# A nanobody interface with the sensory rhodopsin transducer

The target was the bacterial sensory rhodopsin transducer.

Target sequence: MNQEIGRTLWVFPGGNIPSTSTGPEPEYTSRDELCILNVCETDASLEMTIYHSDGDPVGPYPVQVAAQRVRHVRVNDLIDPQAVFLGEPYGVVIRSDVPVFVQVTRLDTRRGGLSGMTTMGFAPD

Starting nanobody, numbered sequentially rather than by an antibody scheme: QLQLVESGGGLVQAGGSMRLSCAASRNVADDTMGWHRQAPGKQRELVAKIFLSTPIYADSVKGRFTISRDNTKNTVYLQMNSLKVEDTAVYYCAALEYGKRDWYWGQGTQVTVSS

The two are predicted to dock like this:
Amino acid sequence: MNQEIGRTLWVFPGGNIPSTSTGPEPEYTSRDELCILNVCETDASLEMTIYHSDGDPVGPYPVQVAAQRVRHVRVNDLIDPQAVFLGEPYGVVIRSDVPVFVQVTRLDTRRGGLSGMTTMGFAPD
Amino acid sequence: QLQLVESGGGLVQAGGSMRLSCAASRNVADDTMGWHRQAPGKQRELVAKIFLSTPIYADSVKGRFTISRDNTKNTVYLQMNSLKVEDTAVYYCAALEYGKRDWYWGQGTQVTVSS
């Protein structure tokens, strides 16, 4: 049975990289991470587009994930074509040439605290 | 059904250049288009693929080969420069339909690089 797992389109509307950090770097650096799992036997080629509250979408941000690997991509580290603003809402749309799974994780160390959240991205058909 | 027709192969001297073309029978702008090659006695290997605006190359061809597409002609190209004898192979156009797992393959075109 040739059953497809994963999706080639993922959306995460709730981006927001906390603007400051407390504690040792890099472990305590406030961040949004995209956690991308490629279970296919083909390397995945992804393009990401960042949507803003005010202004045109920015992209593409290319990302590759090797066959049968996981890659964690810090949104803070995306700089080409443009850095993602700290402390501002953003959405991300991710297109992959092969099916993948995408999880989003946030670490927030503002005000001497430590909080985390994680969610799967939304995968429309 | 999707059909892929390669052209442009042949004999070329080492250090020379060659451009392969692959015409698709339908719009392929959202698909991954690629080139694979198979040398005698070896397994088929990815040479280059392009998804949306992002090309990916095998390490052995980086800096020498360029994949591009013309979506108005439903055609993908492989520009091969600084050819080496070890580039000798049958070159296959391939398409991965968006949202699918299976590659469609062309019939292949022979590229022979002579010293």
């Amino acid at each position: 049975m040739n059953q497809e797992i994963g999706r080639t389109l993922w959306v995460f509307p709730g981006g927001n990289i906390p603007s400051t950090s407390t504690g040792p770097e890099p472990e305590y650096t406030s961040r949004d991470e995209l956690c991308i799992l490629n279970v296919c036997e083909t390397d995945a080629s992804l393009e990401m587009t960042i949507y803003h509250s005010d202004g045109d979408p920015v992209g593409p941000y290319p990302v590759q994930v090797a066959a049968q690997r996981v890659r964690h991509v810090r949104v803070n580290d995306l700089i080409d074509p443009q850095a993602v603003f700290l402390g501002e809402p953003y959405g991300v749309v991710i297109r992959s040439d092969v099916p993948v799974f995408v999880q989003v994780t946030r670490l927030d160390t503002r005000r001497g605290g430590l909080s985390g959240m994680t969610t799967m991205g939304f995968a429309p058909d | 059904q999707l059909q892929l027709v390669e052209s442009g192969g042949g004999l070329v001297q080492a250090g020379g250049s060659m451009r392969l073309s692959c015409a698709a029978s339908r719009n392929v702008a959202d698909d991954t288009m690629g080139w694979h090659r198979q040398a005698p006695g070896k397994q088929r290997e990815l040479v280059a693929k392009i998804f949306l605006s992002t090309p990916i190359y095998a390490d052995s061809v980086k800096g020498r080969f360029t994949i591009s597409r013309d979506n108005t002609k439903n055609t993908v190209y492989l520009q091969m420069n600084s050819l080496k004898v070890e580039d000798t192979a049958v070159y296959y156009c391939a398409a991965l339909e968006y949202g699918k797992r299976d590659w469609y393959w062309g019939q292949g075109t022979q590229v022979t690089v002579s010293s």

All structures and effects on binding described here were computed, and none were measured.

## CDR1 and CDR2 against target residues R95 to D97

Trial 1 made the edit T32N in CDR1, where the binder's threonine only grazed target D97. The edit was predicted to destabilize the complex relative to the starting design, which remained the reference, the best design so far. N32 could not be placed reliably, so its contacts offered no explanation.

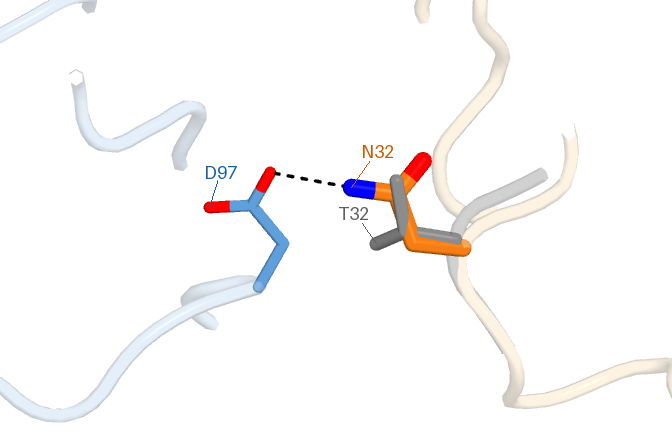
T32N beside target D97, with the old side chain in gray, the new one in orange and the target in blue. The close-ups each come from a single predicted structure, whose polar contacts are dashed; the text counts only contacts that most of the models share.

Trial 2, F51Y, changed a CDR2 phenylalanine that lay against target R95, S96 and D97, where a strand runs into a loop. A large destabilization was predicted, and F51 stayed. No dependable binding geometry emerged for the tyrosine. Since it differs only by a hydroxyl, the site may have lacked either room or a hydrogen-bond partner for that group.

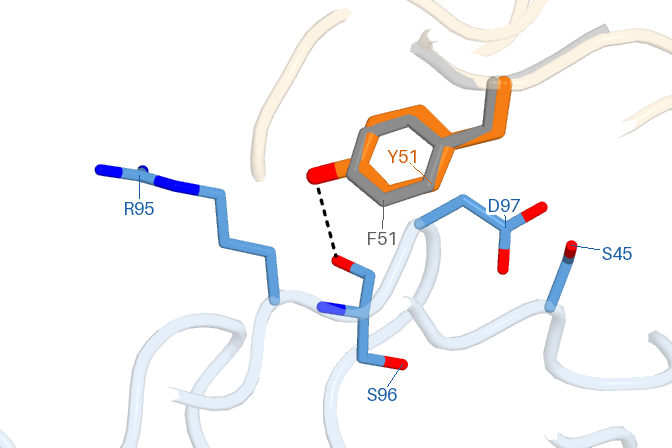
F51Y with target S45, R95, S96 and D97.

In trial 3, F51N replaced the same ring over target R95 to D97 with a small amide. This too was predicted to destabilize the complex severely, leaving the reference as it was. The position of N51 was uncertain, but asparagine probably could not supply the broad nonpolar surface of a phenyl ring.

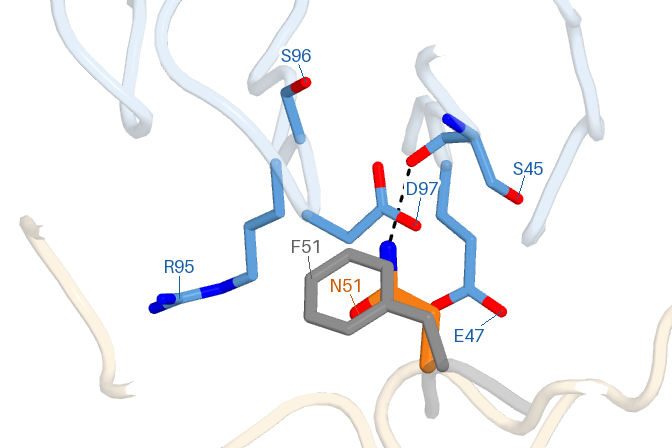
F51N among target S45, E47 and R95 to D97.

Trial 4 tested F51K, putting a flexible, positively charged side chain where the ring had met target R95 to D97. The modelled complex was far less stable, and the edit was dropped. No trustworthy contacts were obtained. Loss of the ring's packing was a plausible cause, perhaps compounded by a like charge near target R95.

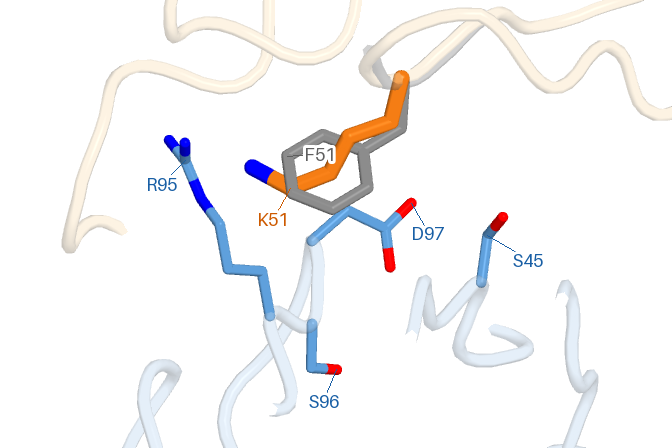
F51K laid onto the reference's pose, with target S45 and R95 to D97.

## CDR3 and the flanks of CDR2

Trial 5 introduced L96V in CDR3, where the leucine made only glancing contact with target D97 and V98. The prediction was a destabilized complex, so L96 was retained. The valine's placement was unresolved, and the faint original contacts did little to explain the result. A shorter side chain may have been unable to reach the target loop.

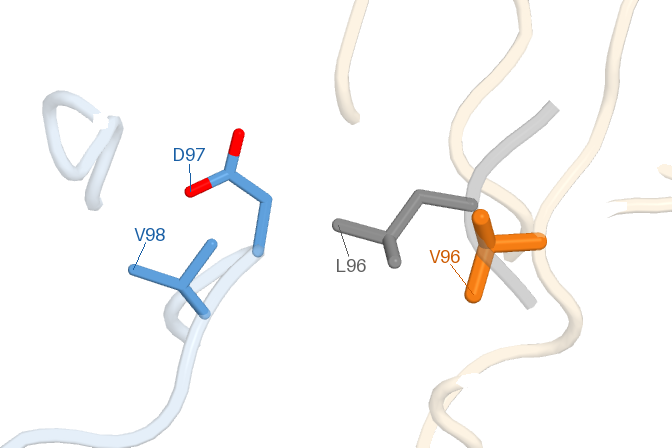
L96V next to target D97 and V98.

Trial 6, I56V, removed one carbon from a CDR2 isoleucine that rested against target Q64. The edit was predicted to stabilize the complex, and this variant became the reference. V56 only brushed target S45 and Q64, so added contact did not account for the gain. One possibility was that the smaller side chain let the rest of CDR2 settle more comfortably on the target's strands.

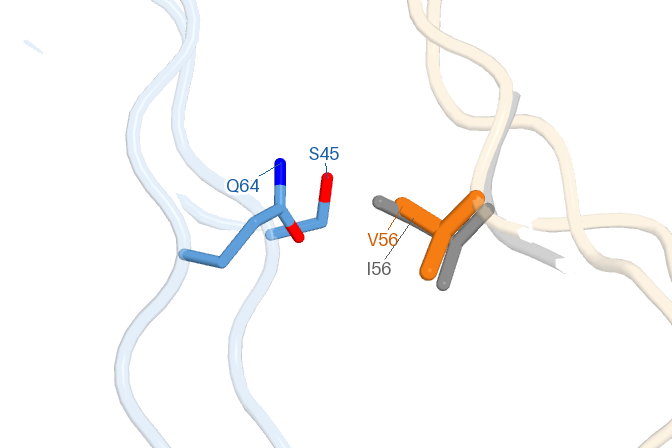
I56V with target S45 and Q64.

Trial 7 made L96N, at a leucine that in the new reference leaned on target V98. The computed effect was destabilizing, and the edit was set aside. N96 had only marginal contact with target D97. Elsewhere, binder D30 and R101 gained salt bridges to target R95 and E4, respectively, while binder T32 lost a hydrogen bond to target D97 and binder R101 came away from target C40 and P99. Together with L96V, this suggested that both the reach and the nonpolar character of leucine helped seat the binder, and that the new salt bridges did not compensate.

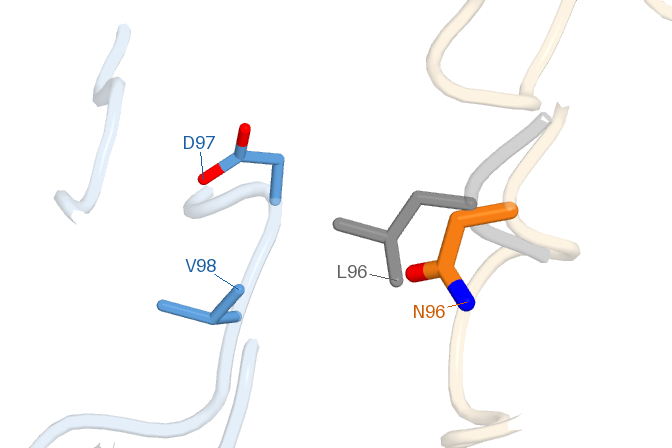
L96N next to target D97 and V98.

In trial 8, L52R placed a charge on a CDR2 residue that had lain across target E47 and R95. Predicted stability was essentially unchanged, and the reference kept L52. R52 preserved both contacts and formed a salt bridge with target E47, while binder F51 gained contact with target S45. The arginine also came close to the positive charge of target R95, so attraction and repulsion may have roughly cancelled.

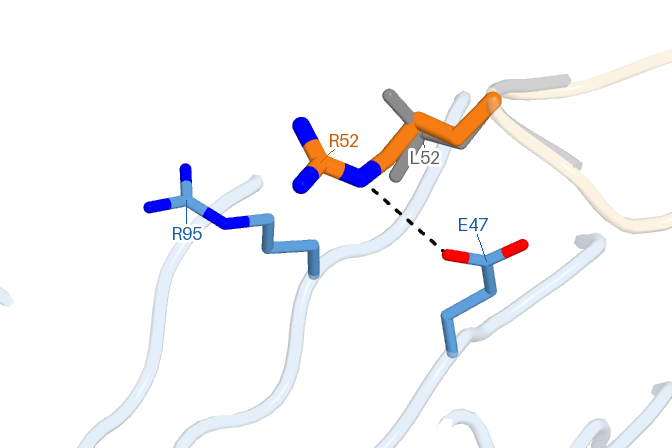
L52R with target E47 and R95.

Trial 9, R101S, shortened a CDR3 arginine that had been in contact with target C40 and P99. It was predicted to stabilize the complex and was carried forward alongside I56V. S101 still lay against target C40, no longer met P99, and formed a hydrogen bond through its backbone to target T42. Removing the long, charged side chain probably allowed the CDR3 main chain to approach this target loop more favorably.

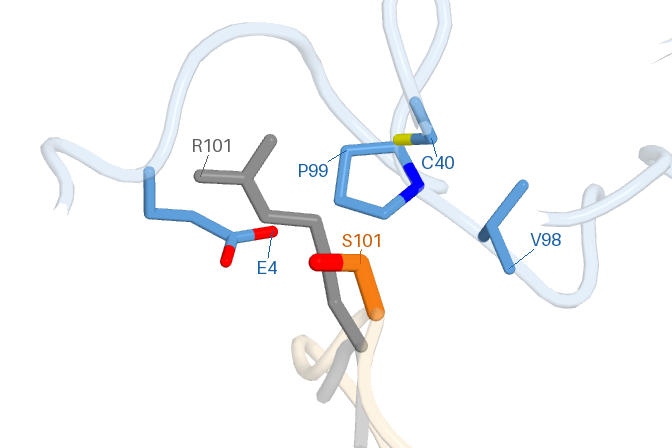
R101S among target E4, C40, V98 and P99.

## CDR2 and CDR1 around target E47 and D97

Trial 10 applied F51K to the updated reference, in which the ring still covered target R95, S96 and D97. Once more the edit was predicted to destabilize the complex greatly, and it was not kept. The lysine again had no reliable placement. The edits at binder positions 56 and 101 had apparently not relieved the dependence on phenylalanine.

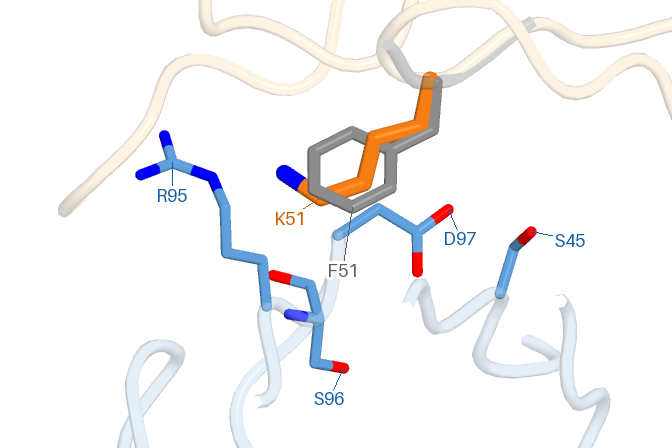
F51K overlaid on the pose of the I56V+R101S reference, with target S45 and R95 to D97.

Trial 11 made T54I in CDR2. The threonine had hydrogen-bonded to target E47 through both backbone and side chain, and had nestled against target E47 and P62. A large loss of stability was predicted, so T54 remained. I54 touched target E47, P60 and P62, but both hydrogen bonds were gone. Isoleucine has threonine's branched shape without its hydroxyl, and extra nonpolar contact was probably a poor exchange for polar partners to a carboxylate.

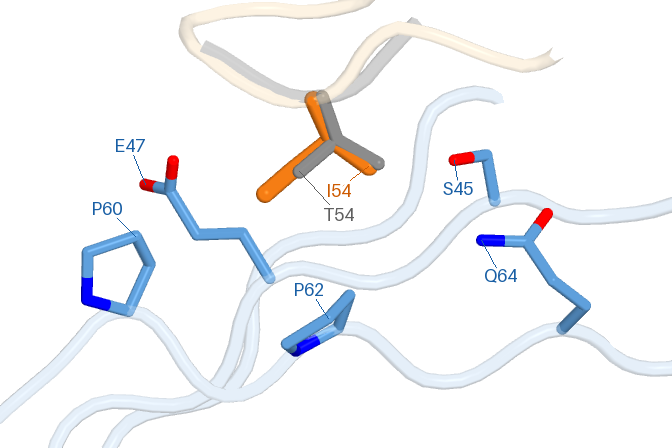
T54I with target S45, E47, P60, P62 and Q64.

Trial 12 was T32H, at a CDR1 threonine that in this reference formed a hydrogen bond with target D97. Histidine was predicted to destabilize the complex strongly, and the reference stood. Its contacts could not be established. With T32N, the result suggested that polarity alone was insufficient here, and that the space beside target D97 suited a compact hydroxyl better than a larger amide or ring.

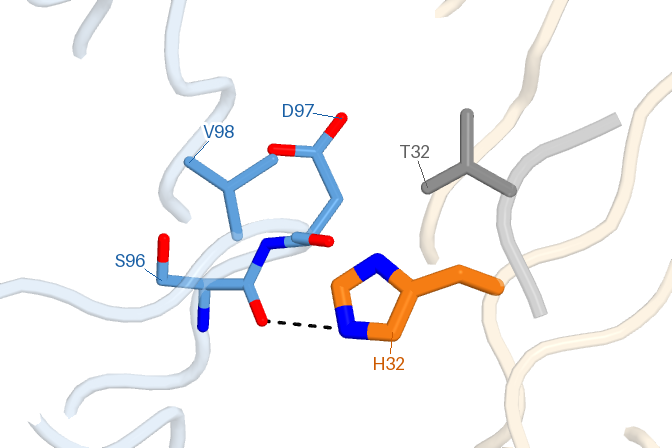
T32H beside target S96, D97 and V98.

In trial 13, F51D substituted a short acidic side chain for the ring lying on target R95 to D97. The modelled complex was heavily destabilized, and the edit was discarded. No credible arrangement was found for D51. Repulsion from target D97 may have contributed, but neutral and positive replacements had also fared very poorly. The simplest common explanation was a need for a nonpolar ring with no polar tip.

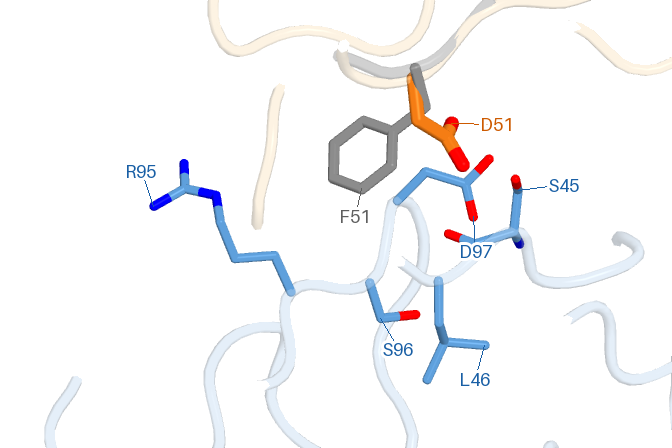
F51D laid onto the reference's pose, with target S45, L46 and R95 to D97.

## CDR3 and CDR1 on the target's loops

Trial 14, Y98N, changed a CDR3 tyrosine that both pressed against target T8 and hydrogen-bonded to it. Stabilization of the complex was predicted, and N98 joined the reference. The asparagine made only slight contact with target T8, so the contacts did not explain the improvement. The bulky ring may have carried a cost in the fit of CDR3 that outweighed its local interactions.

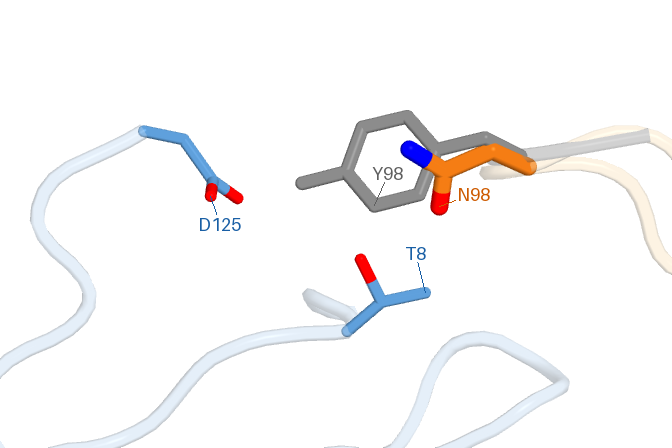
Y98N with target T8 and D125.

Trial 15 tested T32S, removing a methyl group from the threonine that hydrogen-bonded to target D97. The edit was predicted to stabilize the complex and was adopted. S32 kept the hydrogen bond and also sat closely against target D97. Elsewhere, binder T54 gained contact with target P62, and binder L96 with target T42 and V98. A smaller residue that retained the hydroxyl may have let the surfaces close up, which also fitted the losses with asparagine and histidine.

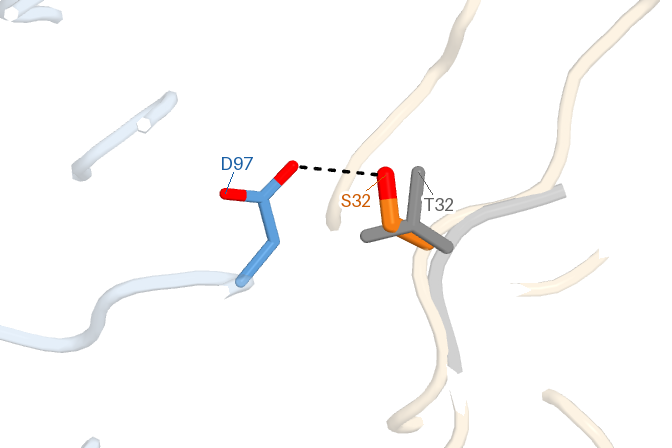
T32S beside target D97.

Trial 16 made S101Q, where the serine touched target C40 and V98 and its backbone hydrogen-bonded to target T42. The predicted effect on stability was about neutral, so S101 stayed. Q101 kept the backbone bond and the contact with target C40, lay against target E4, and added hydrogen bonds to E4 and to the backbone of target E41. However, it no longer met target V98, and binder L96 lost contact with target T42. These losses, or the cost of ordering a longer side chain, may have offset the new bonds. The shared backbone bond seemed to matter more than small size.

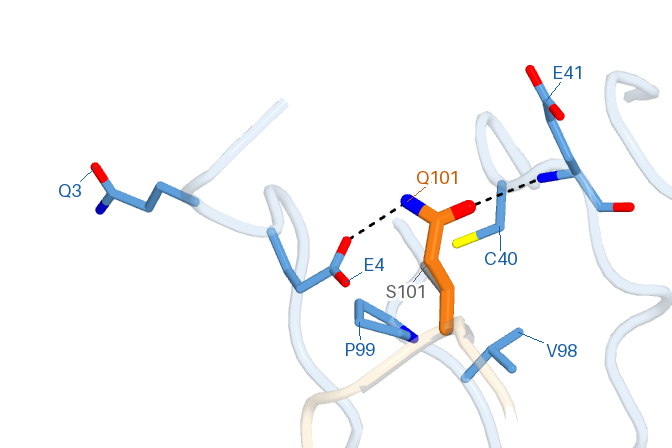
S101Q among target Q3, E4, C40, E41, V98 and P99.

## The whole interface

The best design in the series was the variant from trial 15, T32S+I56V+Y98N+R101S. Together, these edits were predicted to stabilize the complex greatly relative to the start, and the interface was modelled with confidence.

Final sequence: QLQLVESGGGLVQAGGSMRLSCAASRNVADDSMGWHRQAPGKQRELVAKIFLSTPVYADSVKGRFTISRDNTKNTVYLQMNSLKVEDTAVYYCAALENGKSDWYWGQGTQVTVSS

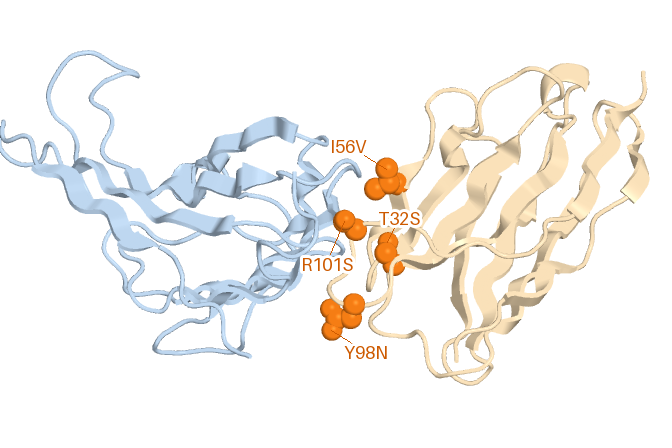
The final complex, with the target in pale blue, the binder in pale orange and the side chains of T32S+I56V+Y98N+R101S as orange spheres.

The predictions favored a binder anchored by CDR2, with a phenylalanine at position 51 over target R95 to D97 and a hydroxyl-bearing threonine at 54 bonded to target E47. Binder S53 also hydrogen-bonded to target E47, binder K49 engaged target D97 and the backbone of D43, and binder D30 paired with target R95, although none of these binder positions was varied. Around that core, the models preferred a small hydroxyl at binder position 32 and leucine at 96. They also favored valine over isoleucine at 56 and asparagine over tyrosine at 98, with N98 hydrogen-bonded to target T8 in the final model. Position 101 did about equally well with serine or glutamine, and position 52 with leucine or arginine.

The changes to avoid, according to the predictions, were polar or charged replacements for binder F51, loss of the hydroxyl at 54, larger side chains at 32, and shorter or polar ones at 96. Overall, the predictions favored preserving the ring and the hydrogen bonds to target E47 and D97 while trimming selected side chains around them, rather than simply adding contacts.